A nanobody at this site has to satisfy several kinds of chemistry at once. The target, a ubiquitin-like domain-containing protein from Saprolegniaceae, presents nonpolar side chains interspersed with hydroxyls, charges and exposed loop backbone. Covering the nonpolar surface is generally favorable, but each polar group that loses its water in the process needs a new partner. All the structures and outcomes described here come from computational prediction, and none from experiment.

The target sequence is: MEKLQLAIPTTRDVPDEESKVDDARRLQEEDIDIVFELPDGSEVQEKFKKGQTIAVLKSYLSMEFDLPMESLKLLHRDTTLIDPYTITDYPDLEALDHVRLRVKQSRK

The starting nanobody is: QLQLVESGGGLVQAGGSLRLSCTASGSTFSMGWFRQGPGKEREFVAWIVIGYGLIYYADSVKGRFTISRDNAKNTLYLQMNSLKSEDTAVYYCAATGTGPYAPRVWGKGTRVTVSS

This is the structural model for those sequences.
């Protein structure tokens, strides 16, 4: 009697986990242009995927500019960005096409 | 696609200890743990950037939790000591792969309940 729930897929009425996964992957693959304000006052611009973690951004800076990764902090305005988070984890960054991040280097 | 399998969750008394494990199906650039307590948002717990040997902890667990890795087994551990009721949560392993595009991926989670 109630086994006749419409489970048969049609062209439009099949919301599924694959569609949600595809949307999440699409957001993670979006580009963002980042201008890094380096500790010496210089700037560098580089493009990243929004699904990359802050650790990846710091790894880029460490390799390109010979800065010890453990000494680096990335800030957006007053917020320190944390290594395990992605750009998409920060509401203020998620929708941006470009952003300026400050790079601070600790003495230790 | 990189896959993560957690284990080691369970029921434990306050002051007790548990060790969580997370095994990755492939090479990882970084790995760590998040948790989500009842009625709370998912929060960072501990993280390691493997190539650099950098380890980070949330302030709420510093001194009580220790993250470590067995490179031969592709396995990450979280040693949780001096557990508190506030540590009750589903613990999620997370990792990034080493490929040219390395989005963060999640395990299914393992439940930890700390009773008073």
């Amino acid at each position: 009697m109630e086994k006749l729930q419409l489970a048969i897929p049609t062209t439009r009425d099949v919301p599924d986990e694959e569609s949600k996964v595809d949307d999440a992957r699409r957001l993670q693959e979006e580009d963002i242009d980042i201008v890094f304000e380096l500790p010496d006052g210089s700037e560098v611009q580089e493009k990243f995927k929004k699904g990359q973690t802050i650790a990846v951004l710091k790894s880029y800076l460490s390799m390109e500019f010979d800065l010890p990764m453990e000494s680096l902090k990335l800030l957006h305005r007053d917020t320190t960005l944390i290594d395990p988070y992605t750009i998409t984890d920060y509401p203020d960054l998620e929708a941006l096409d470009h952003v300026r991040l400050r790079v601070k280097q600790s003495r230790k | 696609q990189l896959q993560l399998v957690e284990s080691g969750g369970g029921l434990v008394q306050a002051g007790g200890s548990l060790r969580l494990s997370c095994t990755a199906s492939g090479s990882t650039f970084s790995m760590g743990w998040f948790r989500q307590g009842p009625g709370k948002e998912r929060e960072f717990v501990a993280w390691i950037v493997i190539g650099y040997g950098l380890i980070y902890y949330a302030d709420s667990v510093k001194g009580r939790f220790t993250i470590s890795r067995d490179n031969a087994k592709n396995t990450l551990y979280l040693q949780m000591n001096s557990l508190k009721s506030e540590d009750t949560a589903v613990y999620y392993c997370a990792a990034t792969g080493t490929g040219p595009y390395a989005p963060r991926v999640w395990g299914k989670g393992t439940r930890v309940t700390v009773s008073s």

Residues are numbered sequentially along each chain, without an antibody numbering scheme. Each mutant is made from and compared with the reference, the best design up to that point, which at first is the starting nanobody.

The first mutant, Y52N, has lower predicted affinity. In the reference, binder Y52 hydrogen-bonds to target S59 and lies against S59 and M69. The mutant cannot be placed reliably on the target, so its contacts are unknown. Asparagine can form hydrogen bonds, but it is probably too short and polar to replace the ring.

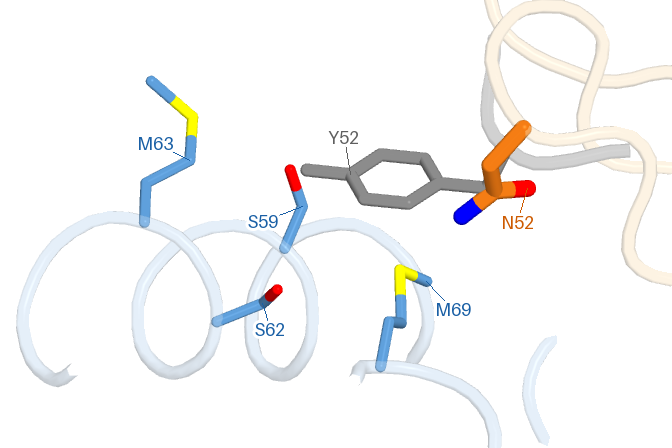
Y52N is laid onto the reference pose near target S59 and M69, with the old side chain gray, the new one orange and target residues blue. Here and below, any dashes link polar atoms that lie close in one sampled model; the discussion ignores those that don't recur across predictions.

With W47A, computed binding goes down. Binder W47 rests on target P84, a common pairing of an aromatic face with a proline ring. No dependable binding geometry emerges for the mutant, whose methyl group would presumably leave much of that proline uncovered.

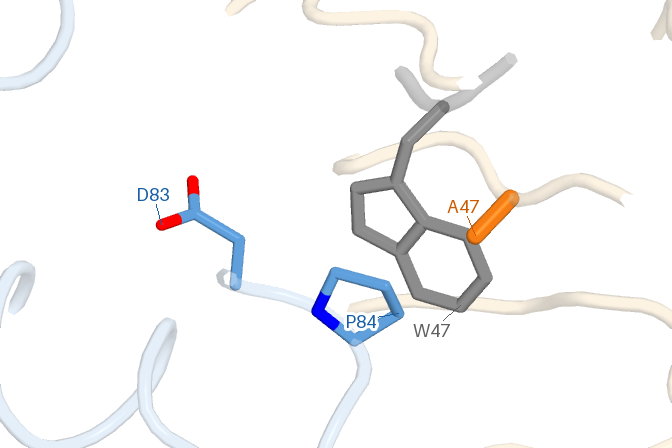
W47A is shown beside target D83 and P84.

Predicted affinity is also lower for R104F. Binder R104 forms a salt bridge with target D89, hydrogen-bonds to the backbone of P84 and lies along T53 and T86. The mutant's placement is uncertain, but phenylalanine can supply neither the charge nor the hydrogen bond, which may account for the loss.

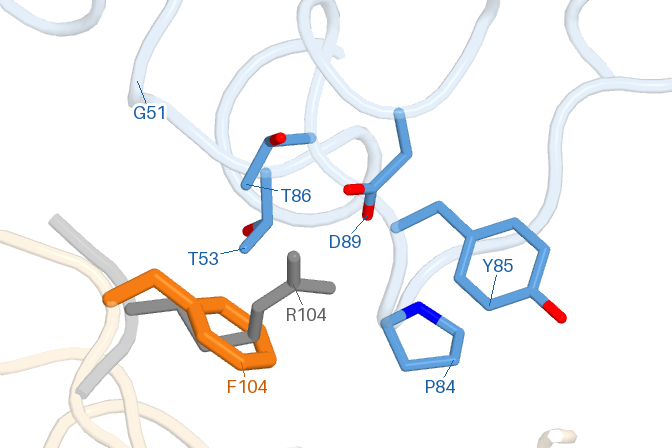
R104F is laid onto the reference pose among target T53, P84, T86 and D89.

R104L likewise sends computed binding down, and leaves no trustworthy model of the complex. An aliphatic side chain thus does not substitute for arginine here either, which suggests that in this reference hydrophobic bulk does not repay the loss of polar contacts with target P84 and D89.

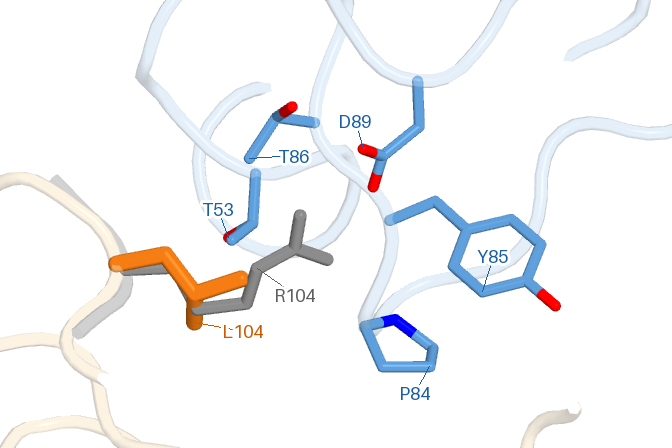
R104L is superimposed on the reference pose near target T53, P84, T86 and D89.

For Y101H, predicted affinity is about the same. Binder Y101 leans on target K49, whereas the histidine only grazes Q52. The nanobody shifts, so that its F29 reaches target M69 and its F44 gains a backbone hydrogen bond to target Y85, while its Y52 loses the hydrogen bond to target S59. These changes may roughly cancel, and the edit is not kept.

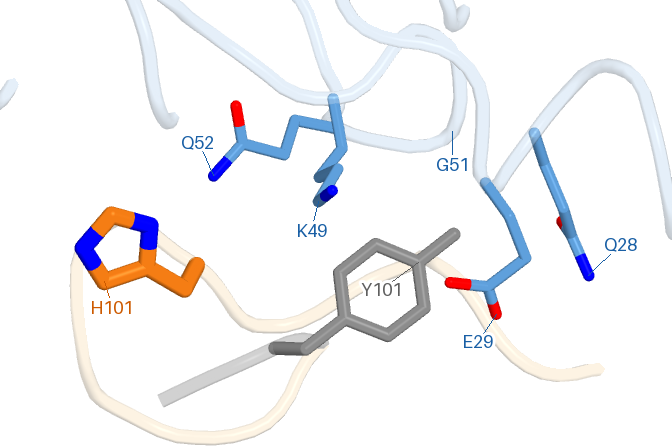
Y101H appears with target Q28, K49 and Q52.

Computed binding goes down with Y52L. Leucine might offer target M69 a nonpolar neighbor, but it has no hydroxyl for S59, and the mutant has no well-defined position on the target. Taken with Y52N, this suggests that tyrosine is useful for its combination of reach, flat surface and polar tip.

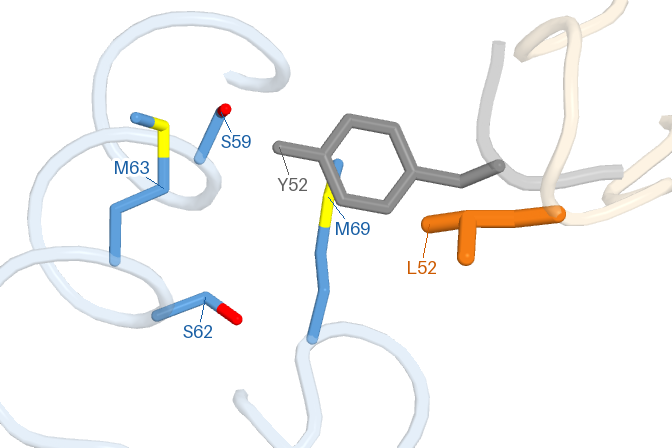
Y52L is shown near target S59, S62, M63 and M69.

A102L leaves predicted affinity essentially unchanged. Binder A102 has no lasting contact with the target, while L102 makes a backbone hydrogen bond to target Q52. Possibly offsetting this, binder Y52 loses its hydrogen bond to target S59, and binder L54 loses contact with target M69. The starting nanobody remains the reference.

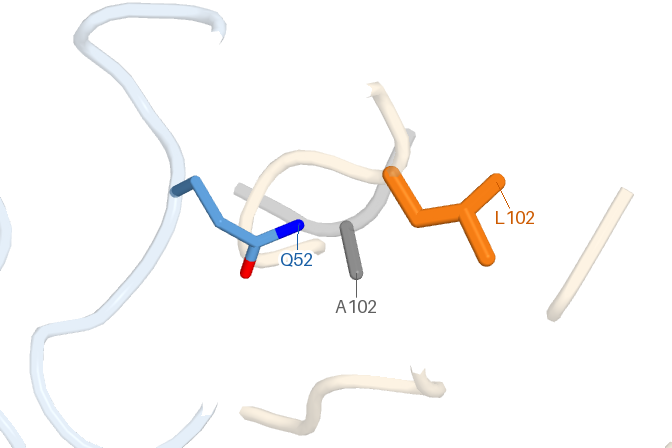
A102L is shown next to target Q52.

With P103I, predicted affinity is much higher. Binder P103 only brushes target Q28 and G51, whereas isoleucine settles against both. Elsewhere, binder F44 gains a backbone hydrogen bond to target Y85, and binder V49 loses contact with target M69. The branched side chain probably fills space that proline leaves open, and removing the proline ring may also let the loop adjust. This mutant becomes the reference.

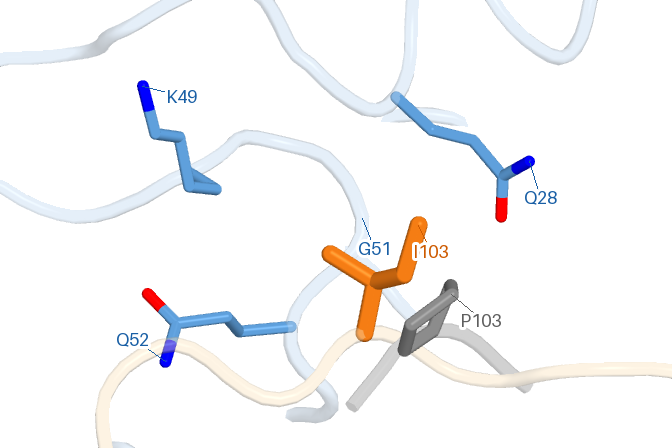
P103I appears among target Q28, K49, G51 and Q52.

Computed binding goes up with T96E. In the current reference, binder T96 makes only glancing contact with target T53 and V56. Glutamate lies against both and hydrogen-bonds to the side chain and backbone of T53, while binder V49 regains target M69. The longer side chain seems to bring its carboxylate within reach of donors that threonine cannot use. The reference now carries T96E/P103I.

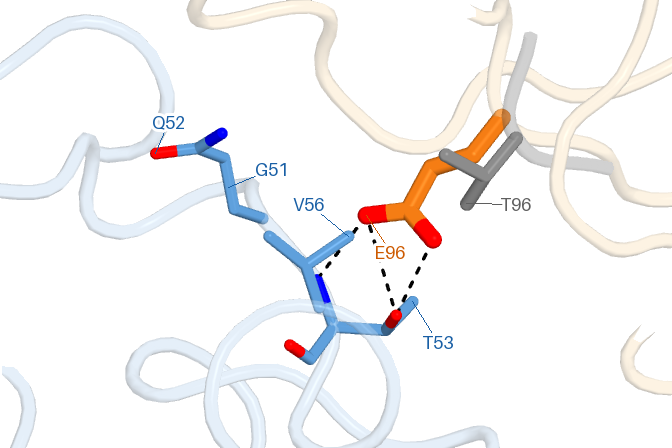
T96E is shown with target G51, Q52, T53 and V56.

Predicted affinity is much lower for E96V. Valine still touches target T53, but the hydrogen bonds to that residue and the contact with V56 are gone. Simply touching T53 appears to be a poor substitute for pairing with its polar groups.

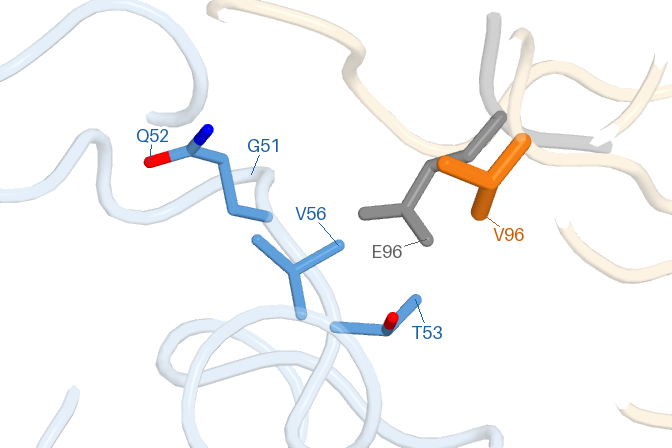
E96V is shown near target T53 and V56.

W47R brings computed binding down sharply. The edit removes the binder's aromatic cover for target P84, and no reliable arrangement of the complex is found. A flexible, positively charged side chain is probably costly to bury against the proline, even with target D83 next to it.

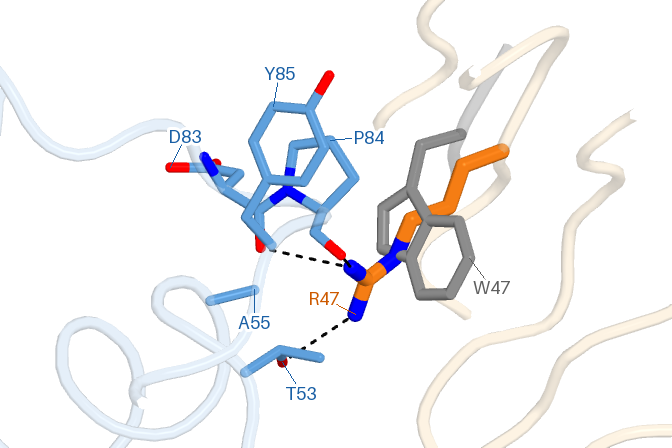
W47R appears beside target T53, A55, D83, P84 and Y85.

For F29M, predicted affinity is far lower. Binder F29 spans A55, V56 and S59 on a target helix. Methionine keeps A55 and V56 but loses S59, and the nanobody moves on the target. Both side chains are hydrophobic, so the difference probably lies in shape, with the broad, rigid ring seating the binder better than a flexible chain.

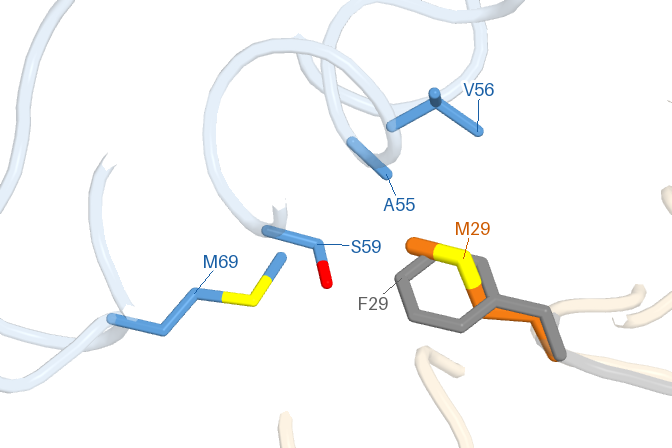
F29M is shown against target A55, V56, S59 and M69.

Computed binding goes down steeply with E96R. Binder E96 can accept hydrogen bonds from target T53, whereas arginine is a donor, larger and opposite in charge. The mutant cannot be positioned with confidence, but its result, like that of valine, is consistent with a need for an acceptor here.

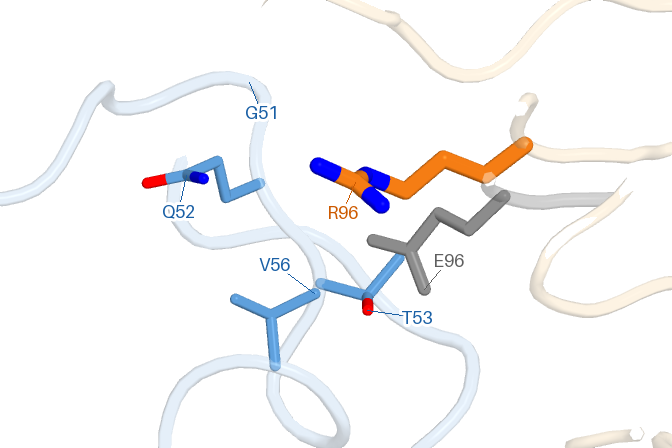
E96R appears with target G51, Q52, T53 and V56.

Y101H, now made in the T96E/P103I reference, again leaves predicted affinity about level. The tyrosine's contact with target K49 gives way to light contact between histidine and K49 and Q52. Similar results in both backgrounds suggest that this tyrosine adds little over histidine, and the reference stays as it is.

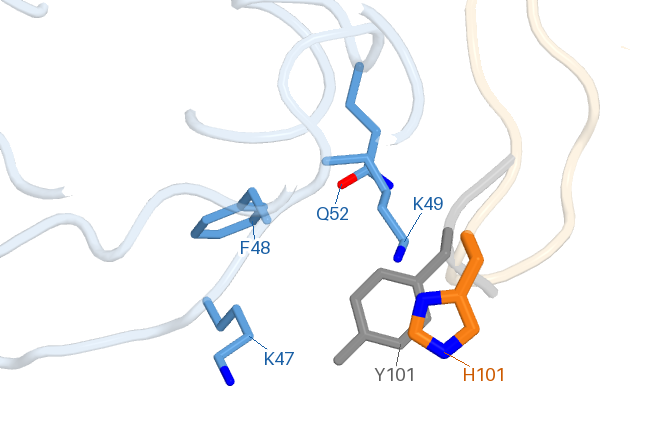
Y101H is shown beside target K47, F48, K49 and Q52.

The combined mutant W47Y/Y56H/P100R/R104M has higher predicted affinity. Binder Y47 keeps the tryptophan's contact with target P84, extends to A55 and D83, and hydrogen-bonds to T53. Binder H56 preserves the hydrogen bond and packing that tyrosine makes with target D83. Where binder P100 has no persistent contact, R100 forms a salt bridge with target E46, hydrogen-bonds to the backbone of K47, lies against F48 and makes a backbone hydrogen bond to Q52.

Binder M104 retains the contact with target T53 and the backbone-to-backbone hydrogen bond with G51 that R104 has in this reference, but gives up T86, P84 and the salt bridge with D89. Elsewhere, binder F44 reaches target I82, and binder A102 gains a backbone hydrogen bond to target Q52. The new contacts plausibly outweigh the lost ones, although no single edit can be credited, and R104M could be a cost that the others cover. All four edits pass into the reference.

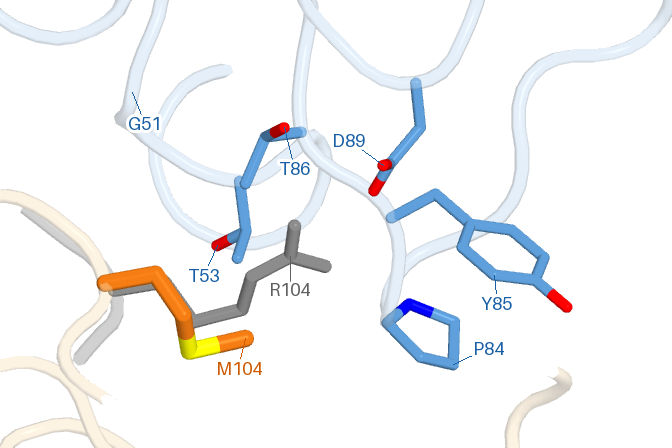
The R104M edit is shown among target G51, T53, P84, T86 and D89.

With E96D/Y101H/A102G/I103G, computed binding goes far down. In the reference, binder E96 hydrogen-bonds to target T53, and binder residues 101 to 103 run along target Q28, K47, K49, G51 and Q52. The mutant yields no reliable structure for comparison. Aspartate keeps the charge with less reach, while the glycines remove the isoleucine's packing surface and probably loosen the loop. Y101H alone has little effect in earlier references, but the loss cannot be apportioned among the edits.

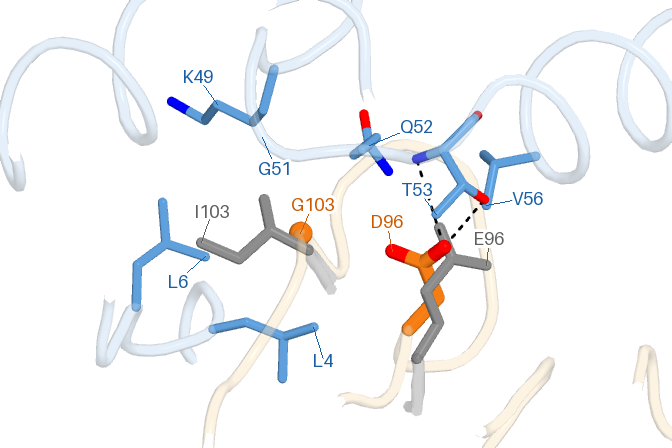
The E96D and I103G edits are shown near target K49, G51, Q52, T53 and V56.

Predicted affinity is lower with Y52G. Binder Y52 here hydrogen-bonds to target S59 and covers S59, S62 and M69, whereas glycine makes no sustained contact. Binder F44 also loses target I82. As with asparagine and leucine, the likely cost is the loss of a hydroxyl-bearing ring that fits this patch.

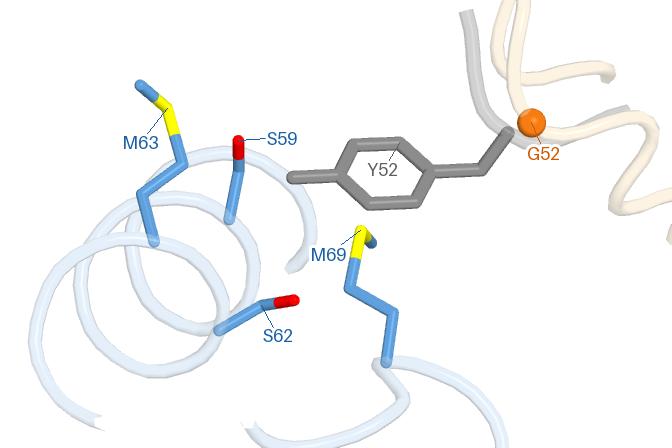
Y52G appears beside target S59, S62, M63 and M69.

Y47Q/V49N/E96A/R100Q takes computed binding down by a large margin, and the mutant's position on the target is unresolved. The edits remove the binder's ring over target P84, put a polar amide in place of the valine beside target M69, delete the carboxylate that pairs with target T53 and neutralize the partner of target E46. Any of these could contribute, although the earlier single edits at position 96 make E96A a likely part of the explanation.

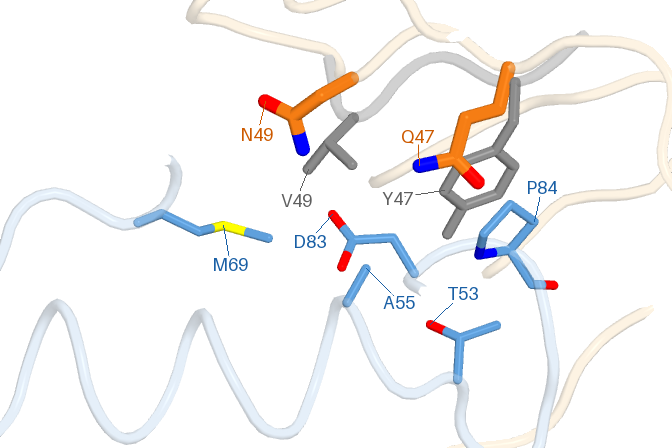
The Y47Q and V49N edits are laid onto the reference pose near target T53, A55, M69, D83 and P84.

The best design of the series is therefore the reference carrying W47Y/Y56H/T96E/P100R/P103I/R104M. Its predicted affinity is much higher than that of the starting nanobody, and its interface is modelled with confidence.

Its sequence is: QLQLVESGGGLVQAGGSLRLSCTASGSTFSMGWFRQGPGKEREFVAYIVIGYGLIHYADSVKGRFTISRDNAKNTLYLQMNSLKSEDTAVYYCAAEGTGRYAIMVWGKGTRVTVSS

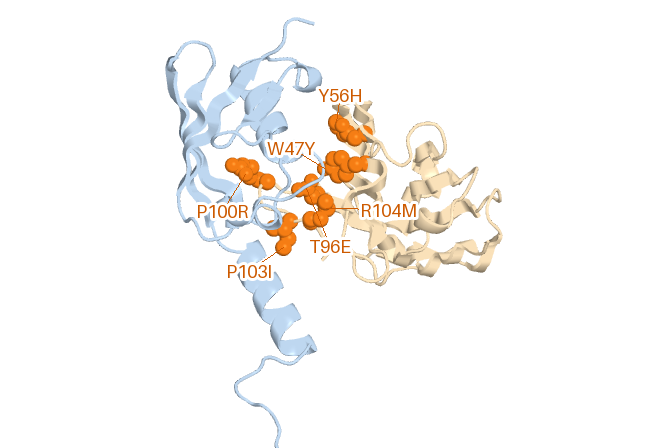
The whole final complex is shown with the target pale blue, the binder pale orange and the side chains that differ from the start as orange spheres.

Against this target, the predictions favor a binder that engages the loop from G51 to T53 with both hydrogen bonds and close packing. The clearest support is for glutamate at binder position 96, paired with the hydroxyl and backbone of target T53, and isoleucine at 103, against target Q28 and G51. They also favor aromatic side chains on the surrounding surface: phenylalanine at 29 over target A55, V56 and S59, tyrosine at 52 between target S59 and M69, and tryptophan or tyrosine at 47 over target P84. Binder F34 and F44 cover target P84 and Y85, though neither is varied.

Arginine at binder position 100 facing target E46, histidine at 56 beside target D83 and methionine at 104 are supported only as a group with Y47. In that design, target D89 forms a salt bridge with binder R42. Position 101 tolerates tyrosine or histidine, and 102 tolerates alanine or leucine in the starting background. Computed binding argues against valine or arginine at 96, against the nonaromatic replacements tried at 29, 47 and 52, and against exchanging R104 for phenylalanine or leucine on its own.